# Fitting a minibinder to a lipocalin-like protein from Nonlabens

How can a small protein hold on to a surface that mixes oily and charged groups? The site on this target, a lipocalin-like domain-containing protein from Nonlabens, is built from strands that display aromatic rings and a methionine among several acids and an arginine. A binder has to cover the nonpolar parts without stranding the charges away from water.

Target sequence: MKKITLLSFAIMSLFLFSCTEEDDDNGTTDPNELTMANFVGTYDVIAVNTSGSETDTFDGMTRTETFTQVGSDFNNVTFTFTDNGRVSTTGSFTTTTDYKDEGFEYTEVETNTLDLDGRYSLDGNSLILSENDGAITTIDNFSSEGFDLLFEINDIEDDYSFQAQGTYTLVRQ

Starting binder, 83 residues: EEKPFVKVRDEDGKLKGIYSAKIKKVAKDKLEATFIFEDGDVKATIIANDNGGYEYDADEDSEEVDLVIESFVEKFYDKFFNQ

Computed backbone of the complex, before any changes:
């Protein structure tokens, strides 16, 4: 018992020294804070909304086509983020894309998959993906219930540009 | 009457031309088209066949005209024949 008492005193001294962070280090965990521990898990995709434009220039003439895209018919569409920094996706969904070039409009309906299987890391609200395909991804409105995954694409070449931005709405399983 | 723009690309995806068109659907499987070129307009009739096939008859026969019509159909077949 006396050995335990001496050990308890040493532990108490370390705890008392650590009491200077009682307002931040006393084990209170906010489940809505964006941390790796809170972020890890599987999320269902319940919405996809995208907009953007494509511009082509040829022989001094420039044409811009704008679009809006909406997801539907989500069939087990998920993101899974592991505690060892892996991300994977499942499922399929429908996209309906409405295009416009001046007065001409048309619609495309497609079946899509996310096809993401790689590594990830968090840097603040930035989601860094090993296979980013030129997209910038940001986490917004994180909570224990889910988050919005914002993405932005800007592809600029000689005589060509493509710009898109959108949101995946994710809900924790 | 619809007025799309037709983009012609090479095998590498590089843009080779942008062409104005005027498209009138005259039957469920038939379009009357006018493609606008610098040196004159080209009129064509485009007829959809079974399973995504098509035929066309243009009043001018050149490689450029063929590429423009083929690019038009490849892009807009579903808009004009499957909607």

The structures and binding effects described here all come from computation, and none is measured. Every change is made to the binder, and each mutant is built from and compared with the best design so far. Target residues are always identified as such.

## Proline 4 to phenylalanine, glycine 17 to alanine

Would these changes disrupt binding to the target?

Result: Yes, predicted binding is severely disrupted. In the starting design, loop residue Pro4 rests against the target's Phe104, while Gly17, in the second strand, grazes the target's Phe58. The mutant has no reliable modelled placement. Both replacements add bulk, so crowding at either position is possible.

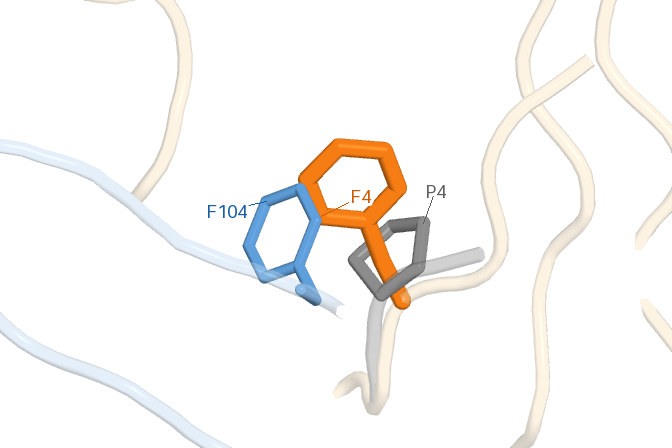
Proline 4 to phenylalanine is overlaid on the earlier pose by the target's Phe104, with the old side chain gray, the new one orange and target residues blue. Each close-up shows one of several predicted models, with close polar atoms joined by dashes; the text follows the consensus of the predictions, so the two can differ.

## Proline 4 to methionine, phenylalanine 76 to tryptophan

Does this pair tend to improve or spoil binding?

Result: It spoils predicted binding badly. Phe76, on the helix, lies against the target's Phe104 and Tyr106, and no convincing complex forms after the changes. Tryptophan may be too large here, or methionine may leave the loop less rigid than proline does.

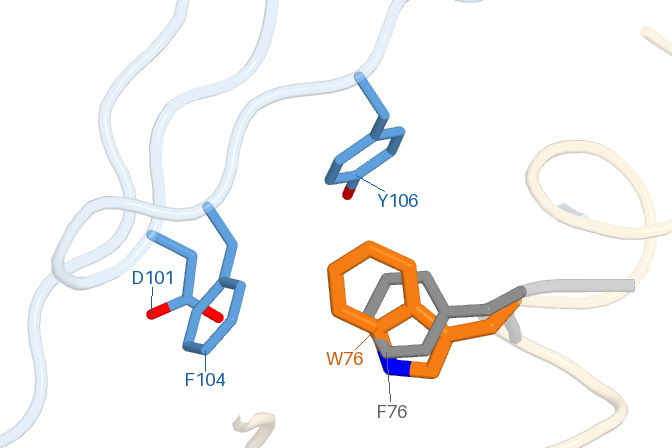
Phenylalanine 76 to tryptophan is shown with the target's Asp101, Phe104 and Tyr106.

## Glycine 17 to methionine, glutamate 38 to leucine

Do these substitutions damage binding?

Result: They do; predicted binding suffers greatly. Loop residue Glu38 sits near the target's Asp59, so leucine ought to relieve a repulsion, yet the mutant finds no dependable pose. Both mutants that give position 17 a side chain fare badly, suggesting little room there.

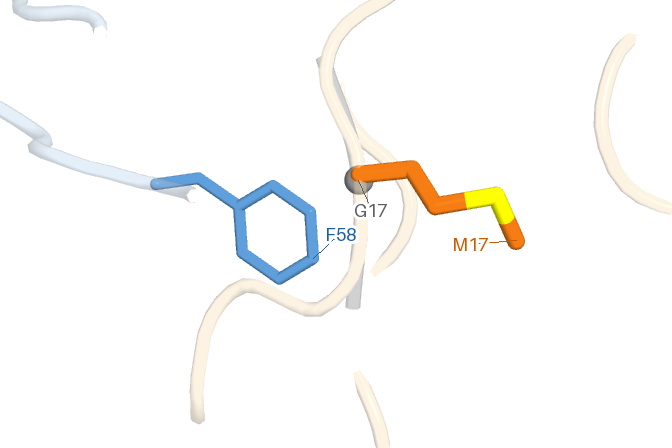
Glycine 17 to methionine is overlaid on the earlier pose near the target's Phe58.

## Proline 4 to phenylalanine, phenylalanine 5 to glutamine

With these changes, does the binder become less sticky toward the target?

Result: Yes, it is predicted to be less sticky. In the first strand, Phe5 leans on the target's Arg63; Gln5 instead hydrogen-bonds to it and touches the target's Phe104, a ring that Phe4 hardly reaches. The binder shifts, and Lys7 trades its salt bridge to the target's Asp56 for one to the target's Asp101. The new polar contacts apparently fail to repay what is lost.

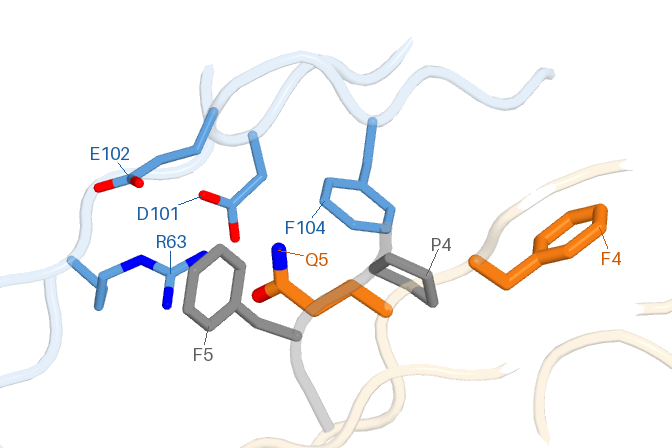
Phenylalanine 5 to glutamine and proline 4 to phenylalanine appear with the target's Arg63, Asp101, Glu102 and Phe104.

## Lysine 79 to methionine, phenylalanine 80 to tyrosine

Would these helix changes disrupt binding?

Result: No, they enhance predicted binding and give a new best design so far. Met79 keeps lysine's packing against the target's Phe104 and Tyr106 but loses its hydrogen bond to the backbone of the target's Glu105. Tyr80, like Phe80, only brushes the target's Phe104.

The gain may come from a shift in pose. Arg9 and Lys75 form salt bridges with the target's Glu54 and Glu65, respectively, although Lys7 lets go of the target's Asp56.

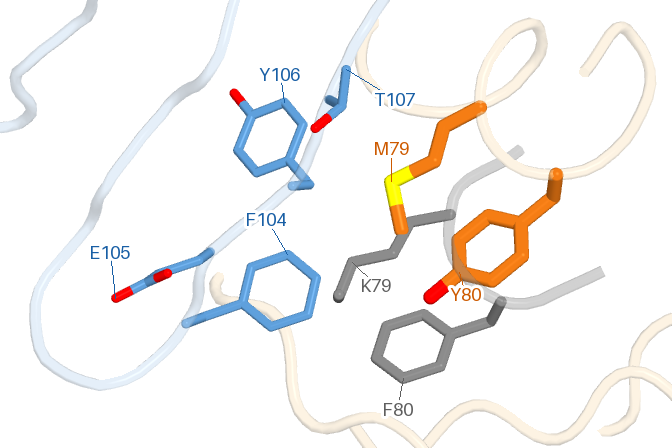
Lysine 79 to methionine and phenylalanine 80 to tyrosine appear with the target's Phe104, Glu105, Tyr106 and Thr107.

## Serine 20 to proline, methionine 79 to lysine

Is this combination likely to improve or spoil binding?

Result: It improves predicted binding, and both changes carry forward alongside Tyr80. Ser20, in the second strand, has no lasting target contact, whereas proline's nonpolar ring settles against the target's Met61. Lys79 recovers its hydrogen bond to the backbone of the target's Glu105.

As the pose adjusts, Phe5 also reaches the target's Met61 and Lys7 regains the target's Asp56, while the two recently gained salt bridges disappear. Covering the methionine plausibly helps, but neither change is tested alone.

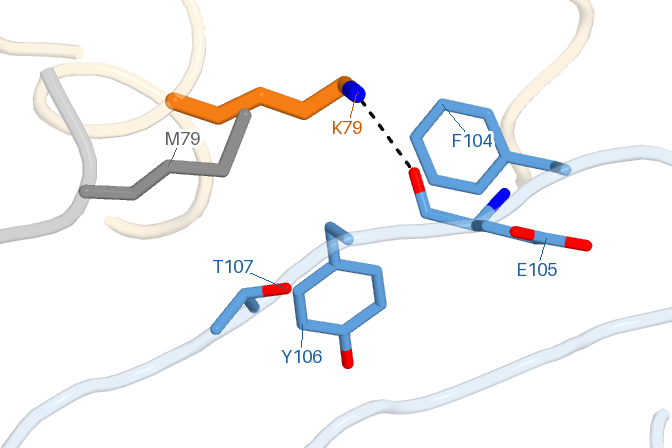
Methionine 79 to lysine is shown with the target's Phe104, Glu105, Tyr106 and Thr107.

## Isoleucine 18 to leucine, lysine 75 to phenylalanine

Is binding damaged in this mutant?

Result: It is; predicted binding falls sharply, with no trustworthy pose. Ile18, in the second strand, nestles among the target's Asp56, Phe58, Met61 and Arg63, and leucine's different branching may fit less well. On the helix, Lys75 hydrogen-bonds to the target's Tyr106 and pairs with the target's Glu108. Phenylalanine's side chain can do neither.

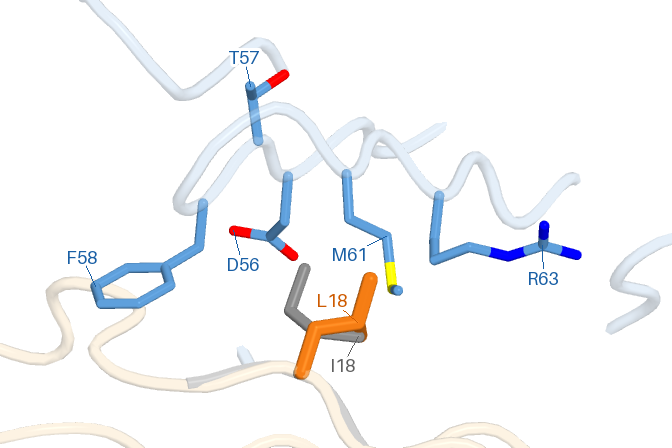
Isoleucine 18 to leucine is overlaid on the earlier pose among the target's Asp56, Thr57, Phe58, Met61 and Arg63.

## Lysine 16 to alanine, isoleucine 18 to aspartate

Do these strand changes make the binder less sticky?

Result: Yes, far less sticky in the prediction. Position 16 only skims the target's Phe58, before and after. Asp18 gains a salt bridge to the target's Arg63 but gives up isoleucine's broad packing. The binder moves, separating Phe5 from the target's Met61 and Lys7 from the target's Asp56. A charge pair seems a poor substitute for nonpolar coverage here.

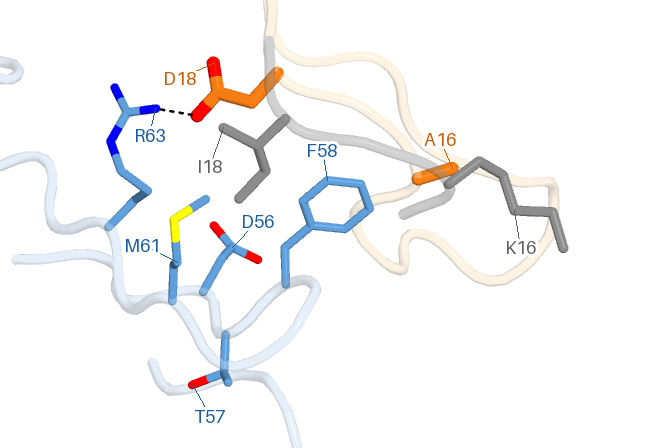
Isoleucine 18 to aspartate and lysine 16 to alanine appear with the target's Asp56, Thr57, Phe58, Met61 and Arg63.

## Lysine 16 to phenylalanine, lysine 75 to phenylalanine

Would replacing both lysines disrupt binding?

Result: Yes, predicted binding drops steeply. A ring at position 16 could in principle meet the target's Phe58, but no credible complex emerges. Both Phe75 mutants fare poorly, which suggests, without proving, that Lys75's polar contacts with the target's Tyr106 and Glu108 matter.

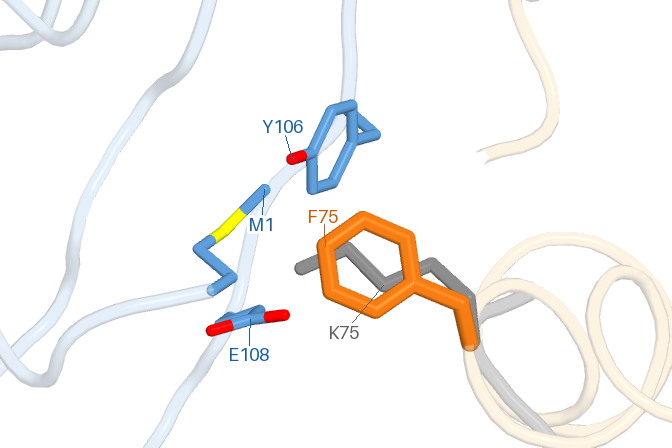
Lysine 75 to phenylalanine is overlaid on the earlier pose with the target's Met1, Tyr106 and Glu108.

## Phenylalanine 5 to tyrosine, tyrosine 80 to phenylalanine

Does moving this hydroxyl from position 80 to position 5 improve or spoil binding?

Result: It improves predicted binding, making this the best design so far. Tyr5 keeps the ring against the target's Met61 and Arg63 and adds a hydrogen bond to that arginine. Gln5 also bonds to it, but offers no ring. Meanwhile, Phe80 sits against the target's Phe104, which Tyr80 only grazes. Either change could contribute.

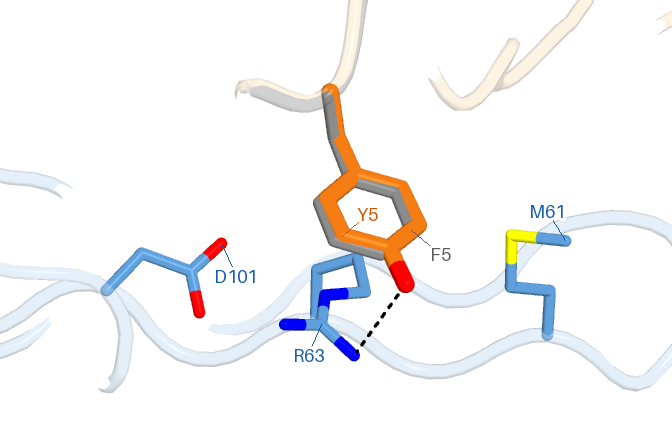
Phenylalanine 5 to tyrosine is shown with the target's Met61, Arg63 and Asp101.

## Glycine 17 to isoleucine, glutamate 38 to asparagine

Does this pair damage binding?

Result: It does; predicted binding suffers heavily, and the placement becomes uncertain. Glu38 makes no consistent target contact at this stage. Suspicion therefore falls on position 17, where branched isoleucine may crowd the approach to the target's Phe58.

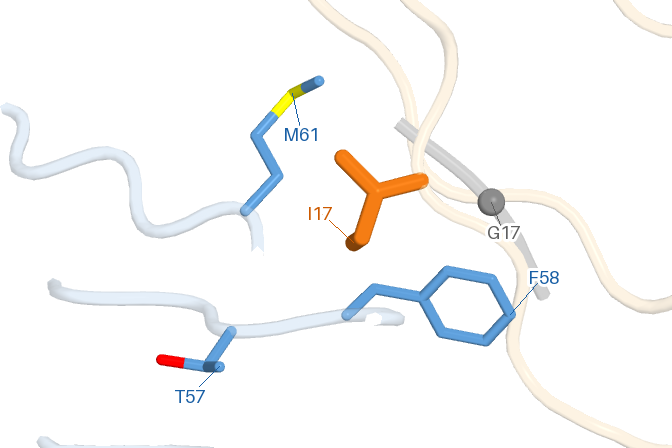
Glycine 17 to isoleucine is overlaid on the earlier pose near the target's Thr57, Phe58 and Met61.

## Proline 4 to alanine, isoleucine 18 to phenylalanine

Is this mutant less sticky toward the target?

Result: Yes, it is expected to be much less sticky, and it has no reliable pose. Alanine offers the target's Phe104 less surface than proline does. Phenylalanine keeps position 18 nonpolar, but its flat ring may not fit between the target's Phe58, Met61 and Arg63.

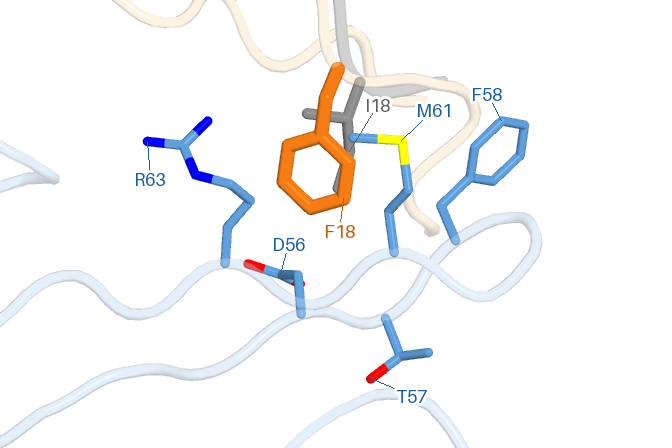
Isoleucine 18 to phenylalanine appears with the target's Asp56, Thr57, Phe58, Met61 and Arg63.

## Glutamate 2 to arginine, phenylalanine 80 to tyrosine

Would these substitutions disrupt binding?

Result: Yes, predicted binding is greatly weakened, leaving no convincing complex. Loop residue Glu2 and helix residue Phe80 both touch the target's Phe104. Earlier designs tolerate Tyr80, so Arg2 is the likelier cause. The contacts do not explain why a positive charge would hurt beside this acidic stretch of the target.

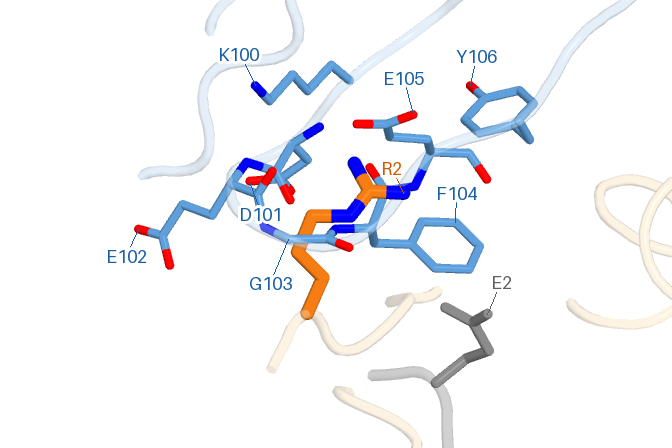
Glutamate 2 to arginine is overlaid on the earlier pose beside the target's Lys100 through Tyr106.

## Leucine 15 to methionine, glycine 17 to serine

Do these changes tend to improve or spoil binding?

Result: They spoil predicted binding severely. Loop residue Leu15 lies against the target's Asp56 and Phe58, but the mutant cannot be placed with confidence. Methionine preserves the nonpolar character, so even serine may be too much at position 17, though its effect is not isolated.

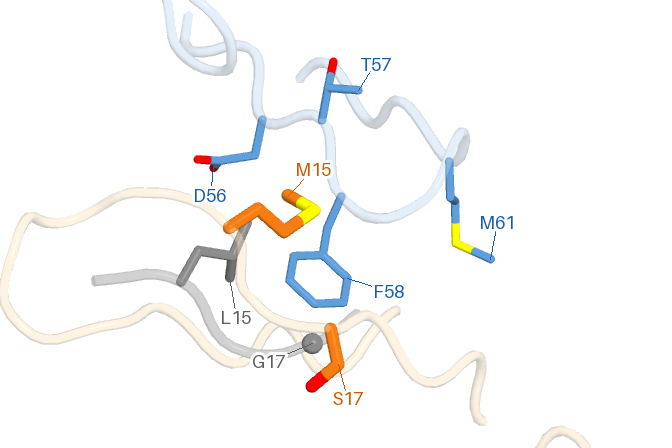
Leucine 15 to methionine and glycine 17 to serine are overlaid on the earlier pose with the target's Asp56, Thr57, Phe58 and Met61.

## Glutamate 2 to methionine, tyrosine 5 to glutamate

Is binding harmed by this combination?

Result: It is; predicted binding suffers greatly, with no dependable pose. Methionine might suit Glu2's place against the target's Phe104, and glutamate might pair with the target's Arg63. However, Glu5 removes the ring covering the target's Met61 and Arg63, and probably brings a like charge near the target's Asp101.

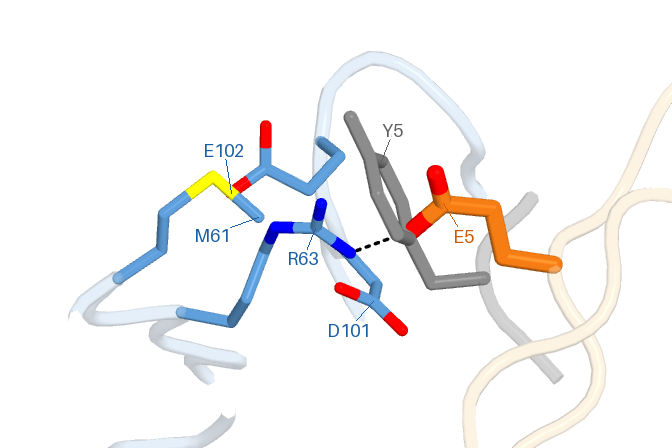
Tyrosine 5 to glutamate is shown with the target's Met61, Arg63, Asp101 and Glu102.

## Proline 20 to serine, phenylalanine 76 to alanine

Do these changes leave the binder less sticky?

Result: Yes, far less sticky by prediction, and no settled placement emerges. Serine removes the ring that meets the target's Met61, while alanine removes the one against the target's Phe104 and Tyr106. Earlier designs dock with Ser20, so losing Phe76 is probably the greater cost.

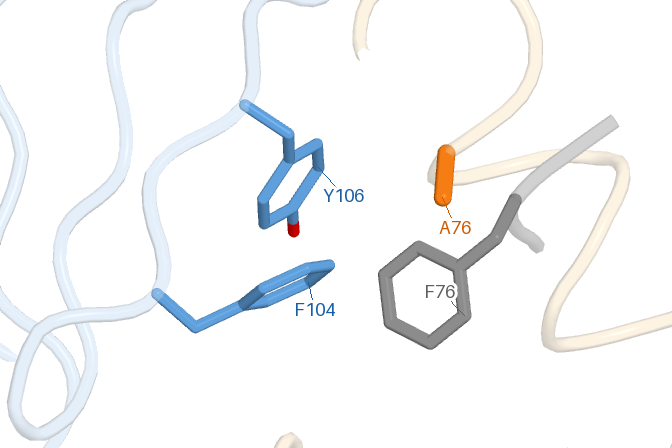
Phenylalanine 76 to alanine appears with the target's Phe104 and Tyr106.

## Lysine 3 to phenylalanine, proline 4 to alanine

Would these loop changes disrupt binding?

Result: Yes, predicted binding is badly disrupted. Lys3 has only a glancing contact with the target's Phe104, and adding a ring there while removing Pro4 yields no credible complex. Every mutant lacking Pro4 ranks lower, consistent with proline both shaping the loop and packing against the target.

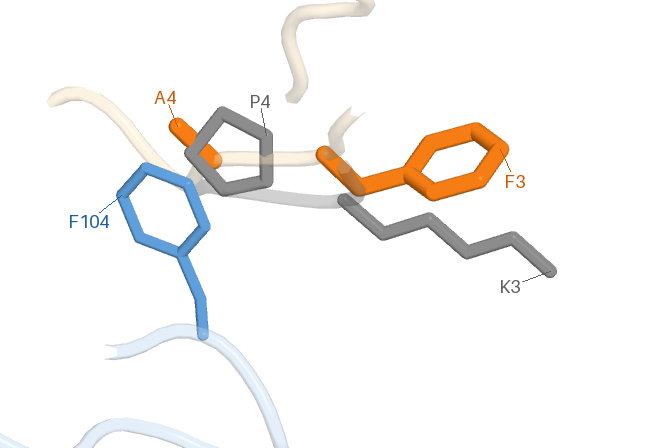
Proline 4 to alanine and lysine 3 to phenylalanine appear with the target's Phe104.

## What does this target want from a binder?

The best design overall differs from the start by two changes, phenylalanine 5 to tyrosine and serine 20 to proline. Its modelled interface is confident, and its predicted binding is far better than the starting design's.

Final sequence: EEKPYVKVRDEDGKLKGIYPAKIKKVAKDKLEATFIFEDGDVKATIIANDNGGYEYDADEDSEEVDLVIESFVEKFYDKFFNQ

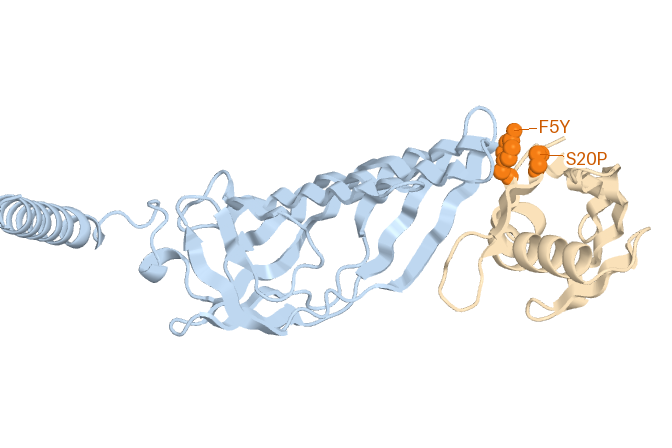
The final complex shows the target in pale blue and the binder in pale orange, with side chains that differ from the start as orange spheres.

The predictions favor close coverage of two patches. Around the target's Phe58, Met61 and Arg63, they favor nonpolar Leu15, branched Ile18, compact Pro20 and Tyr5, which combines a ring with a hydrogen bond. Around the target's Phe104 and Tyr106, they favor Pro4, the rings of Phe76 and Phe80, and the long side chains of Glu2, Lys75 and Lys79.

Positive charges complete the modelled interface. Lys7 and Arg9 pair with the target's Asp56, Lys75 pairs with the target's Glu108, and Lys79 bonds to the backbone of the target's Glu105, although methionine is also tolerated at position 79.

Because the changes come in pairs, the cautions are inferences. The predictions argue against adding a side chain at Gly17, replacing Pro4, reshaping Ile18 or Phe76, making position 75 aromatic, and trading the packing at positions 5 and 18 for an acid beside the target's Arg63.